Substitutions in an antibody Fv designed against a Paenibacillus AraC/XylS-type protein

The target was an HTH araC/xylS-type domain-containing protein from Paenibacillus.

Target sequence: MPASASELAGRLAASIEALVLHAGEADADAAKRGIEQLAQRLGYTAAHCSRVFQSAYGMSPRQYLSMVKLRQAKLLLMDSELSVEQVAVRLGYHDVSQFSKQFKRWTNLSPSAYRQLSF

Starting Fv, numbered sequentially along each chain: VH: EVQLVESGGGLVQPGGSLRLSCAASGFTESVYFLHWVRQAPGKGLEWVASIFPDFFLTSYADSVKGRFTISADTSKNTAYLQMNSLRAEDTAVYYCARSTSRYFDYWGQGTLVTVSS VL: DIQMTQSPSSLSASVGDRVTITCRASQSTIYSPAWYQQKPGKAPKLLIYSSSRLQSGVPSRFSGSRSGTDFTLTISSLQPEDFATYYCQQGRSGPATFGQGTKVEIK

Structure prediction before any mutation:
């Protein structure tokens, strides 16, 4: 039987957070496939999953993944003992320039500039 | 009651294959990770592989990459470790373990794998 | 990847002794450590997580602490049931890194 819309949205959010916070896995394509597989296993199409999640969280599951990564990046950048490279690795980026470009896209600041302004 | 029960261990010759199973039950948490951790006789703990069943995401220790495959059947609450091209240094007790965070909070009893000519 | 080095490899102690086991990470890490107890023929059991938090059912004589890359497990007054091997872990569950173990034996 399909899970309720509330159960789907909550389970998916929890799984996205667990992935970012505890597993360190960063392959965006693998995460996208995993989100789709979980939705299907809970009785939803990918399109329906996106609508349900949008209704509950105000964003798509992929946008939620990005938001969780951004939130974690900001917290890690406030730790003066971690280099920007260490933060990038923690979030699953192999290349610090890739992380920096993504972070700048999210915040309009480089990671280094964000650290300087966020005290 | 949380339980993890391993099975499928045994004696196998070098180059052989073996498939381990880990049957999970009694979990109250819906989001969790399953792991294989091994211990060679008289030695310490060595992480082997992990799976995140919700997303079917896997990871492996370098020592087993390309030879071992972790998988899960969520309808049976069971994880598997397919071990191919076995070597003498793979001889160990293989534990199944759970985590809901970064720590292994429940462990099975282990199943012995012996790789010997 | 970060390596975890435990010391000592083994120690002998008497009931009532204060026991200290140290684990050092090879470099700075954001992951808070865990400690496991393993008795012969049994699976490991989680004792301490997040550097200093006791798992449910673990006696208060066990404590953990962290100073930089040094992690410490302390047993304030050793009991007969505490003779076991103890392992530290980086606090990352895949890939996970364990120390090589410390065997605590009866003197």
């Amino acid at each position: 039987m399909p899970a309720s819309a509330s159960e789907l949205a909550g389970r998916l959010a929890a799984s996205i957070e667990a992935l970012v916070l505890h597993a360190g896995e960063a392959d965006a394509d693998a995460a996208k496939r995993g989100i789709e597989q979980l939705a299907q296993r809970l009785g939803y199409t990918a399109a329906h999953c996106s609508r349900v999640f949008q209704s509950a969280y105000g964003m798509s599951p992929r946008q939620y993944l990005s938001m969780v990564k951004l939130r974690q990046a900001k917290l890690l950048l406030m730790d003066s003992e971690l280099s920007v490279e260490q933060v990038a690795v923690r979030l699953g980026y192999h290349d610090v320039s890739q992380f920096s470009k993504q972070f700048k896209r999210w915040t309009n600041l480089s990671p280094s500039a964000y650290r300087q302004l966020s005290f | 009651e949380v339980q993890l029960v391993e099975s499928g261990g045994g004696l196998v010759q070098p180059g052989g294959s073996l498939r381990l199973s880990c049957a999970a039950s009694g979990f109250t948490e819906s989001v969790y990770f399953l792991h294989w951790v091994r211990q060679a006789p008289g030695k310490g703990l060595e992480w082997v592989a992990s799976i995140f069943p919700d997303f079917f995401l896997t990871s492996y220790a370098d020592s087993v990459k390309g030879r071992f495959t972790i998988s899960a059947d969520t309808s049976k609450n069971t994880a598997y470790l397919q071990m191919n091209s076995l070597r003498a240094e793979d001889t160990a007790v293989y534990y199944c373990a759970r985590s809901t965070s970064r720590y292994f909070d429940y462990w099975g009893q282990g199943t012995l794998v012996t790789v010997s000519s | 990847d970060i390596q975890m080095t435990q010391s000592p490899s083994s120690l002998s102690a008497s009931v009532g002794d204060r026991v200290t086991i140290t684990c050092r990470a090879s470099q700075s890490t954001i992951y808070s450590p865990a400690w496991y107890q393993q008795k012969p023929g049994k699976a490991p059991k989680l004792l301490i997580y997040s550097s200093s938090r006791l798992q449910s059912g673990v006696p208060s004589r066990f404590s953990g602490s962290r100073s930089g890359t040094d992690f410490t497990l302390t047993i304030s007054s050793l009991q007969p049931e505490d003779f076991a091997t103890y392992y530290c872990q980086q606090g990352r569950s895949g890939p996970a890194t364990f120390g090589q173990g410390t065997k605590v034996e009866i003197k």

All structures and outcomes were computed predictions and may not reflect real binding.

In trial 1, heavy-chain S30P (CDR-H1) and L57I (CDR-H2) likely enhanced binding, according to the model. Pro30 kept serine's backbone hydrogen bond to target Arg11 and also rested against that residue. Ile57 retained target Leu19 and Ala30 and reached Ala26. Added packing may have outweighed the contacts lost by light-chain Ile30. This design became the template, the running best on which substitutions were made.

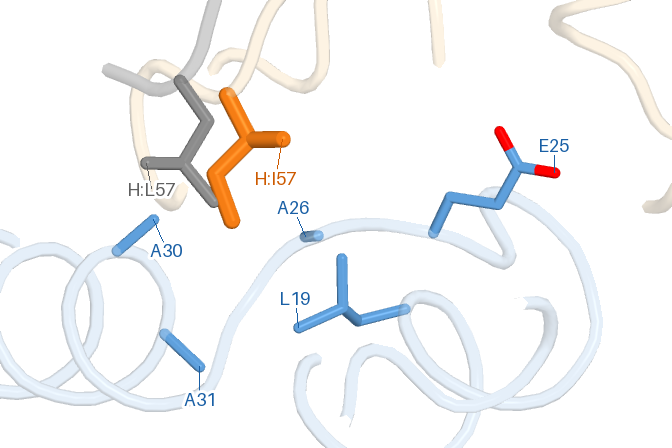
Heavy-chain L57I, with the old side chain gray, the new one orange, and target residues including Leu19, Ala26 and Ala30 blue. These views use one predicted model apiece and draw its polar contacts as dashes; the text goes by what most predictions agree on, which may be fewer bonds.

Trial 2, light-chain T29I (CDR-L1) with R92F (CDR-L3), was expected to bind better than the template. Arg92 had placed a positive charge beside target Arg90, whereas Phe92 packed against target Leu76 and Leu82 and hydrogen-bonded to Arg90 through its own backbone. Position 29 made little contact before or after, so exchanging repulsion for hydrophobic packing was a plausible, though unisolated, cause. Both substitutions entered the template.

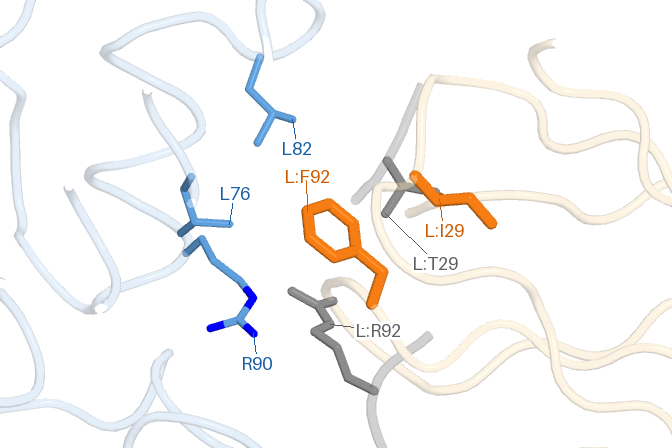
Light-chain R92F and T29I with target Leu76, Leu82 and Arg90, the old binder superimposed on the new pose.

In trial 3, light-chain S28Y (CDR-L1) and S93Y (CDR-L3) were predicted to leave binding about unchanged. Tyr28 extended serine's contact with target Glu81 to Asp79 and Leu82, and Tyr93 met target Ala23. Lost hydrogen bonds to target His22 and Gln86 may have offset these gains. The template was retained.

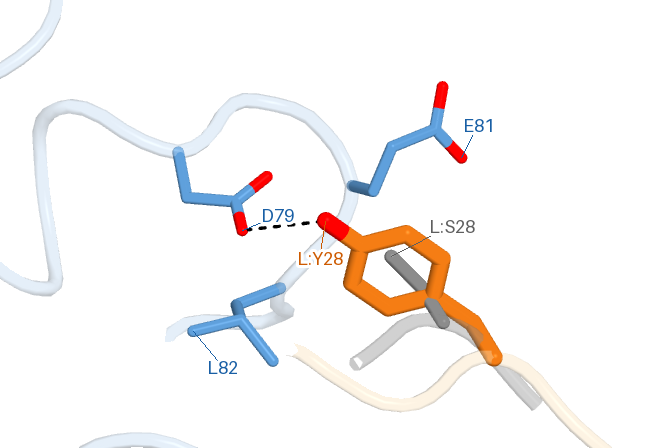
Light-chain S28Y with target Asp79, Glu81 and Leu82.

Introduced in trial 4, heavy-chain V31E (CDR-H1) and D54N (CDR-H2) produced a large loss in predicted binding. Val31 had lain against target Ala14, while Asp54 had formed a salt bridge with target Arg11 and a hydrogen bond with Ser15. Neutralizing the aspartate or charging a nonpolar contact could have been responsible, but the variant could not be placed reliably. Neither substitution was kept.

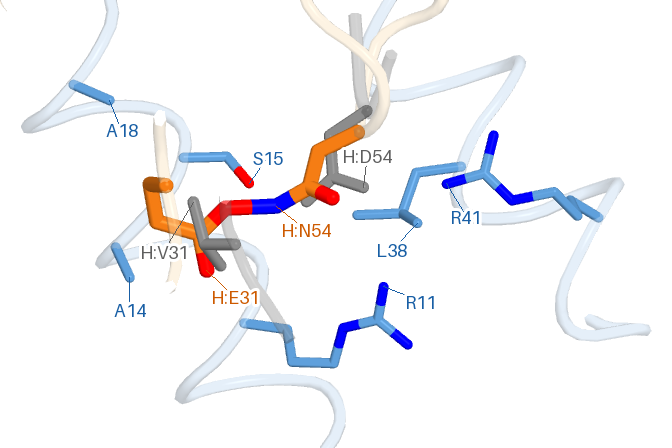
Heavy-chain V31E and D54N with target Arg11, Ala14, Ser15 and Arg41.

In trial 5, the model indicated that heavy-chain V31Q and light-chain Q27L (CDR-L1) likely diminished binding greatly. Gln31 reached beyond target Ala14 to Ser15 and Ala18, but heavy-chain Pro30 lost its backbone hydrogen bond to target Arg11, suggesting that the longer side chain shifted the loop. Leu27 also forfeited glutamine's hydrogen bond to target Gln86. The pair was discarded.

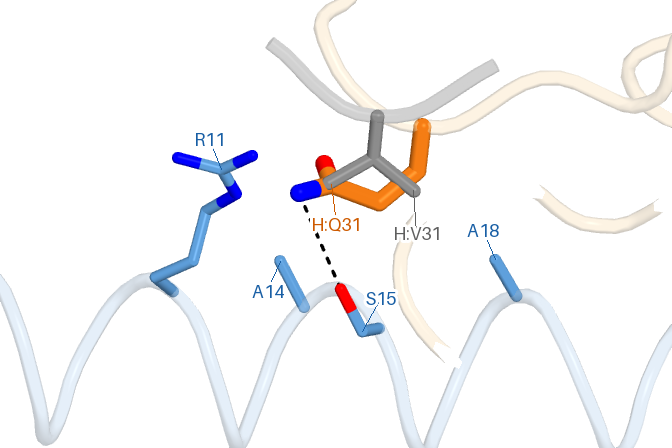
Heavy-chain V31Q with target Arg11, Ala14, Ser15 and Ala18.

Trial 6, heavy-chain P53D (CDR-H2) with light-chain S28H, was expected to bind far worse than the template. Asp53 added a salt bridge to target Arg41, but His28 lost serine's contact with target Glu81. Heavy-chain Pro30 again lost its hydrogen bond, and neighboring Val31 left target Ala14. Removing a rigid proline may have disturbed the adjacent loop. The template stood.

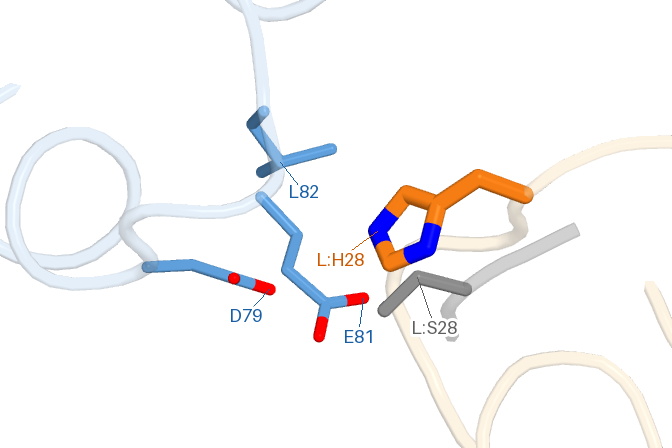
Light-chain S28H with target Asp79, Glu81 and Leu82.

In trial 7, heavy-chain F56L (CDR-H2) and light-chain S93V were predicted to weaken binding. Phe56 had rested against target Arg41, which Leu56 only grazed, perhaps because an aromatic ring better suits arginine's flat, charged group. Position 93 remained peripheral, but its neighbors lost contacts with target Leu76 and Glu25. Neither substitution was adopted.

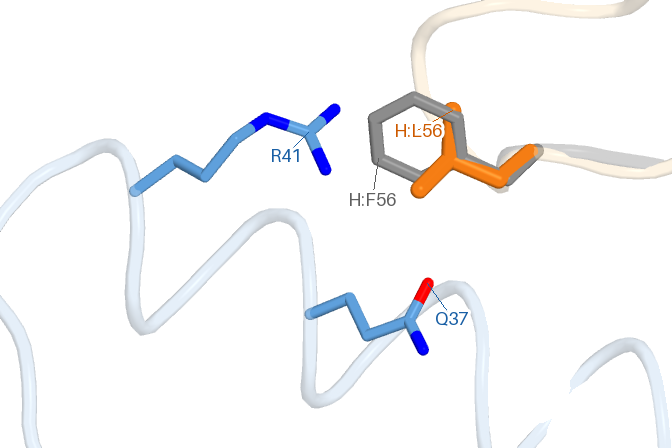
Heavy-chain F56L with target Gln37 and Arg41.

Introduced in trial 8, heavy-chain R102T (CDR-H3) and light-chain I30S (CDR-L1) produced little net change in computed binding. Thr102 kept target His22 and gave up a salt bridge to Glu25 and a hydrogen bond to the Leu21 backbone, but removed a like charge near Arg90. Ser30 traded packing around target Leu76 and Leu82 for a hydrogen bond to Asp79. These effects may have cancelled, and the template was unchanged.

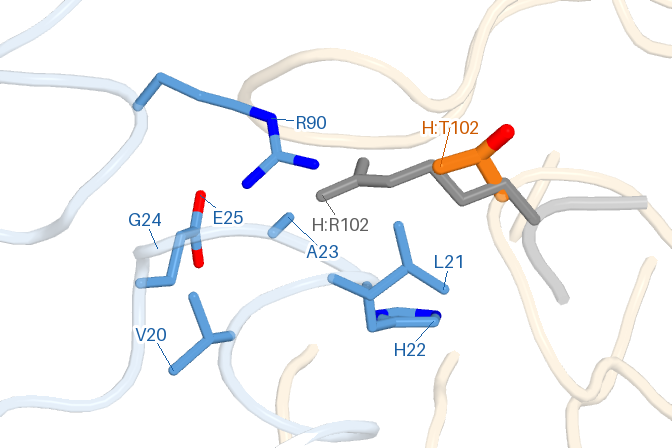
Heavy-chain R102T with target Leu21, His22, Glu25 and Arg90.

In trial 9, heavy-chain P30A and F55Y (CDR-H2) likely diminished binding greatly, according to the model. Ala30 still touched target Arg11 but lacked the backbone hydrogen bond. Tyr55 occupied phenylalanine's site among target Leu19, Gly34, Ile35 and Leu38, adding hydrogen bonds to Ser15 and the Ile16 backbone, while heavy-chain Asp54 lost its bond to that serine. This trial alone could not separate the substitutions, and the variant was set aside.

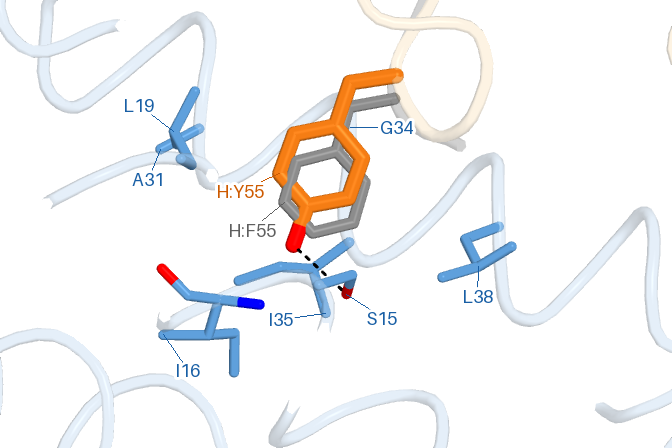
Heavy-chain F55Y with target Ser15, Ile16, Leu19, Ile35 and Leu38.

Trial 10, heavy-chain F55Y with light-chain Y31N (CDR-L1), was expected to bind better than the template. Tyr55 repeated its contacts, its ring against nonpolar residues and polar partners within reach of its hydroxyl. Asn31 gave up tyrosine's hydrogen bond to target Gln72, while light-chain Ser28 and Arg66 gained a hydrogen bond and a salt bridge, respectively, with target Glu81. The contrast suggested that P30A had harmed trial 9, although the gain here could not be assigned to either substitution alone. Both joined the template.

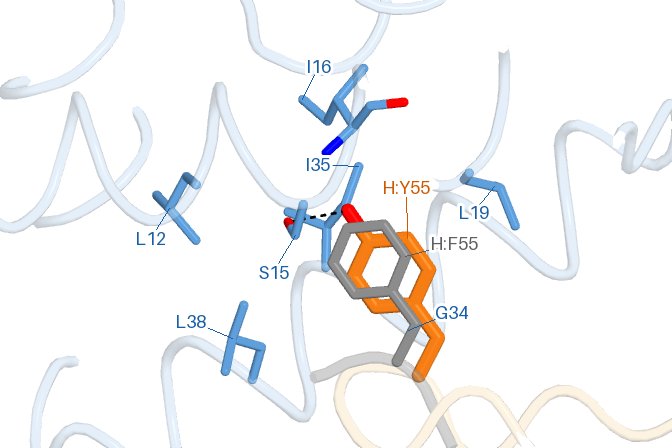
Heavy-chain F55Y with target Leu12, Ser15, Ile16, Leu19 and Leu38.

In trial 11, heavy-chain S101G (CDR-H3) and light-chain S28Y were predicted to leave binding about the same. Position 101 only brushed target His22 in either form. Tyr28 again spread across target Asp79, Glu81 and Leu82, but the hydrogen bond and salt bridge to that glutamate disappeared, possibly balancing the added contact. The template was retained.

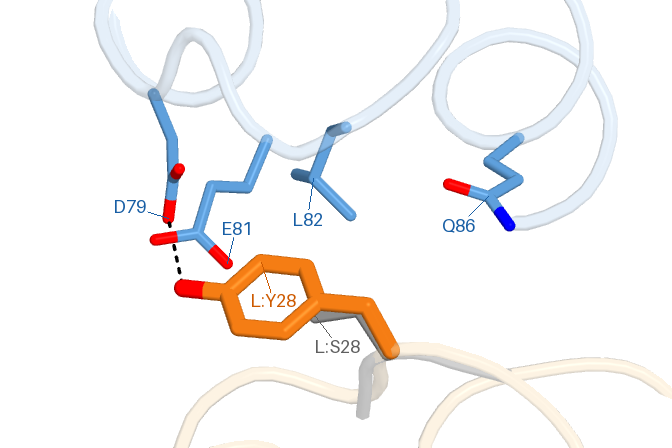
Light-chain S28Y with target Asp79, Glu81, Leu82 and Gln86.

Introduced in trial 12, heavy-chain I57V and light-chain Q27N produced a loss in modelled binding. Each shortened a side chain by one carbon. Val57 no longer packed against target Leu19 and Ala30, and Asn27 scarcely reached target Gln86, suggesting that length mattered at one or both sites. Neither was kept.

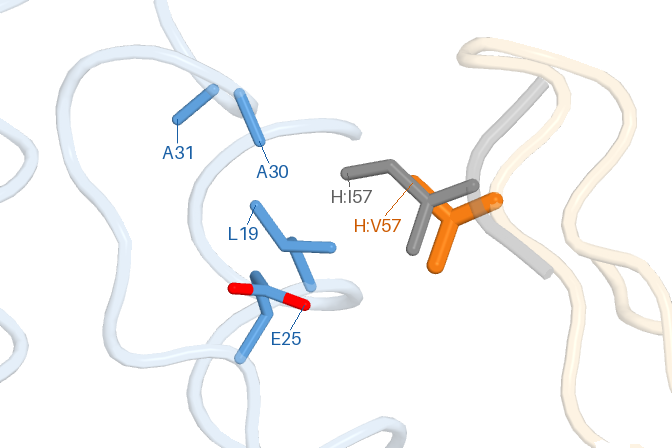
Heavy-chain I57V with target Leu19, Glu25 and Ala30.

In trial 13, the model indicated that heavy-chain D54L and Y55N likely diminished binding greatly. They removed the charge paired with target Arg11 and the ring seated between target Leu19 and Leu38. No dependable complex emerged, so the importance of each loss remained an inference. The variant was discarded.

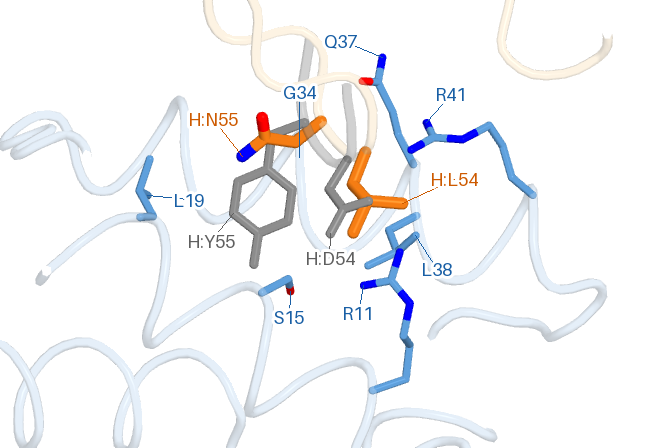
Heavy-chain D54L and Y55N with target Arg11, Ser15, Leu19 and Leu38, the variant superimposed on the earlier pose.

Trial 14, light-chain G91D with S93G (both CDR-L3), was expected to bind worse than the template. Ser93 by then lay against target Val89 and Arg90, contacts that glycine lost. Position 91 made no consistent contact in either form, so any effect there was unexplained by the interface. The template stood.

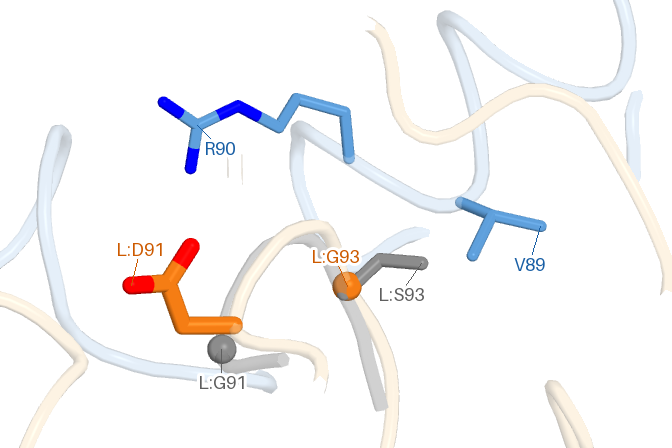
Light-chain G91D and S93G with target Val89 and Arg90.

The best design was that of trial 10, carrying heavy-chain S30P, F55Y and L57I and light-chain T29I, Y31N and R92F. It was predicted to bind far better than the starting Fv, with a confidently modelled interface.

Final sequence: VH: EVQLVESGGGLVQPGGSLRLSCAASGFTEPVYFLHWVRQAPGKGLEWVASIFPDYFITSYADSVKGRFTISADTSKNTAYLQMNSLRAEDTAVYYCARSTSRYFDYWGQGTLVTVSS VL: DIQMTQSPSSLSASVGDRVTITCRASQSIINSPAWYQQKPGKAPKLLIYSSSRLQSGVPSRFSGSRSGTDFTLTISSLQPEDFATYYCQQGFSGPATFGQGTKVEIK

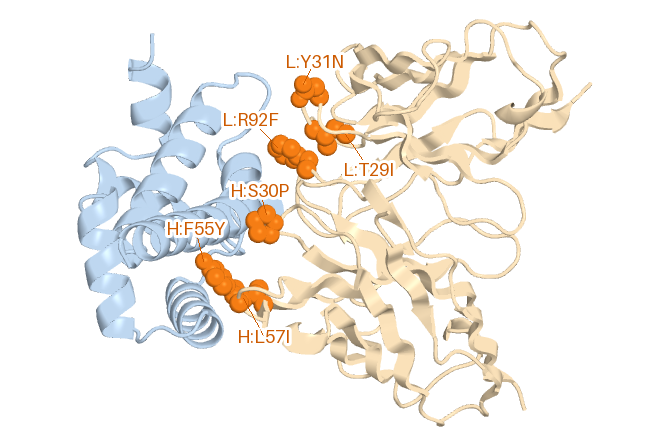
The final complex, with the target pale blue, the binder pale orange and the substituted side chains as orange spheres.

Although paired substitutions left individual roles uncertain, the predictions favored a heavy-chain CDR-H2 seated on the target's helices. It had an acid at position 54 for target Arg11, an aromatic ring at 55 between target Leu19 and Leu38, another at 56 against target Arg41, and isoleucine at 57. They also favored heavy-chain Pro30, compact Val31 and Pro53, since every variant seen to lose the backbone hydrogen bond from position 30 to target Arg11 fared far worse.

On the light chain, the predictions favored hydrophobic Phe92 over a positive charge near target Leu82 and Arg90, along with Gln27 and Ser93. Extra bulk at light-chain position 28 brought no evident benefit. The predictions argued against longer polar residues at heavy-chain position 31, removing the charge at 54, and shrinking the side chains at 55 through 57.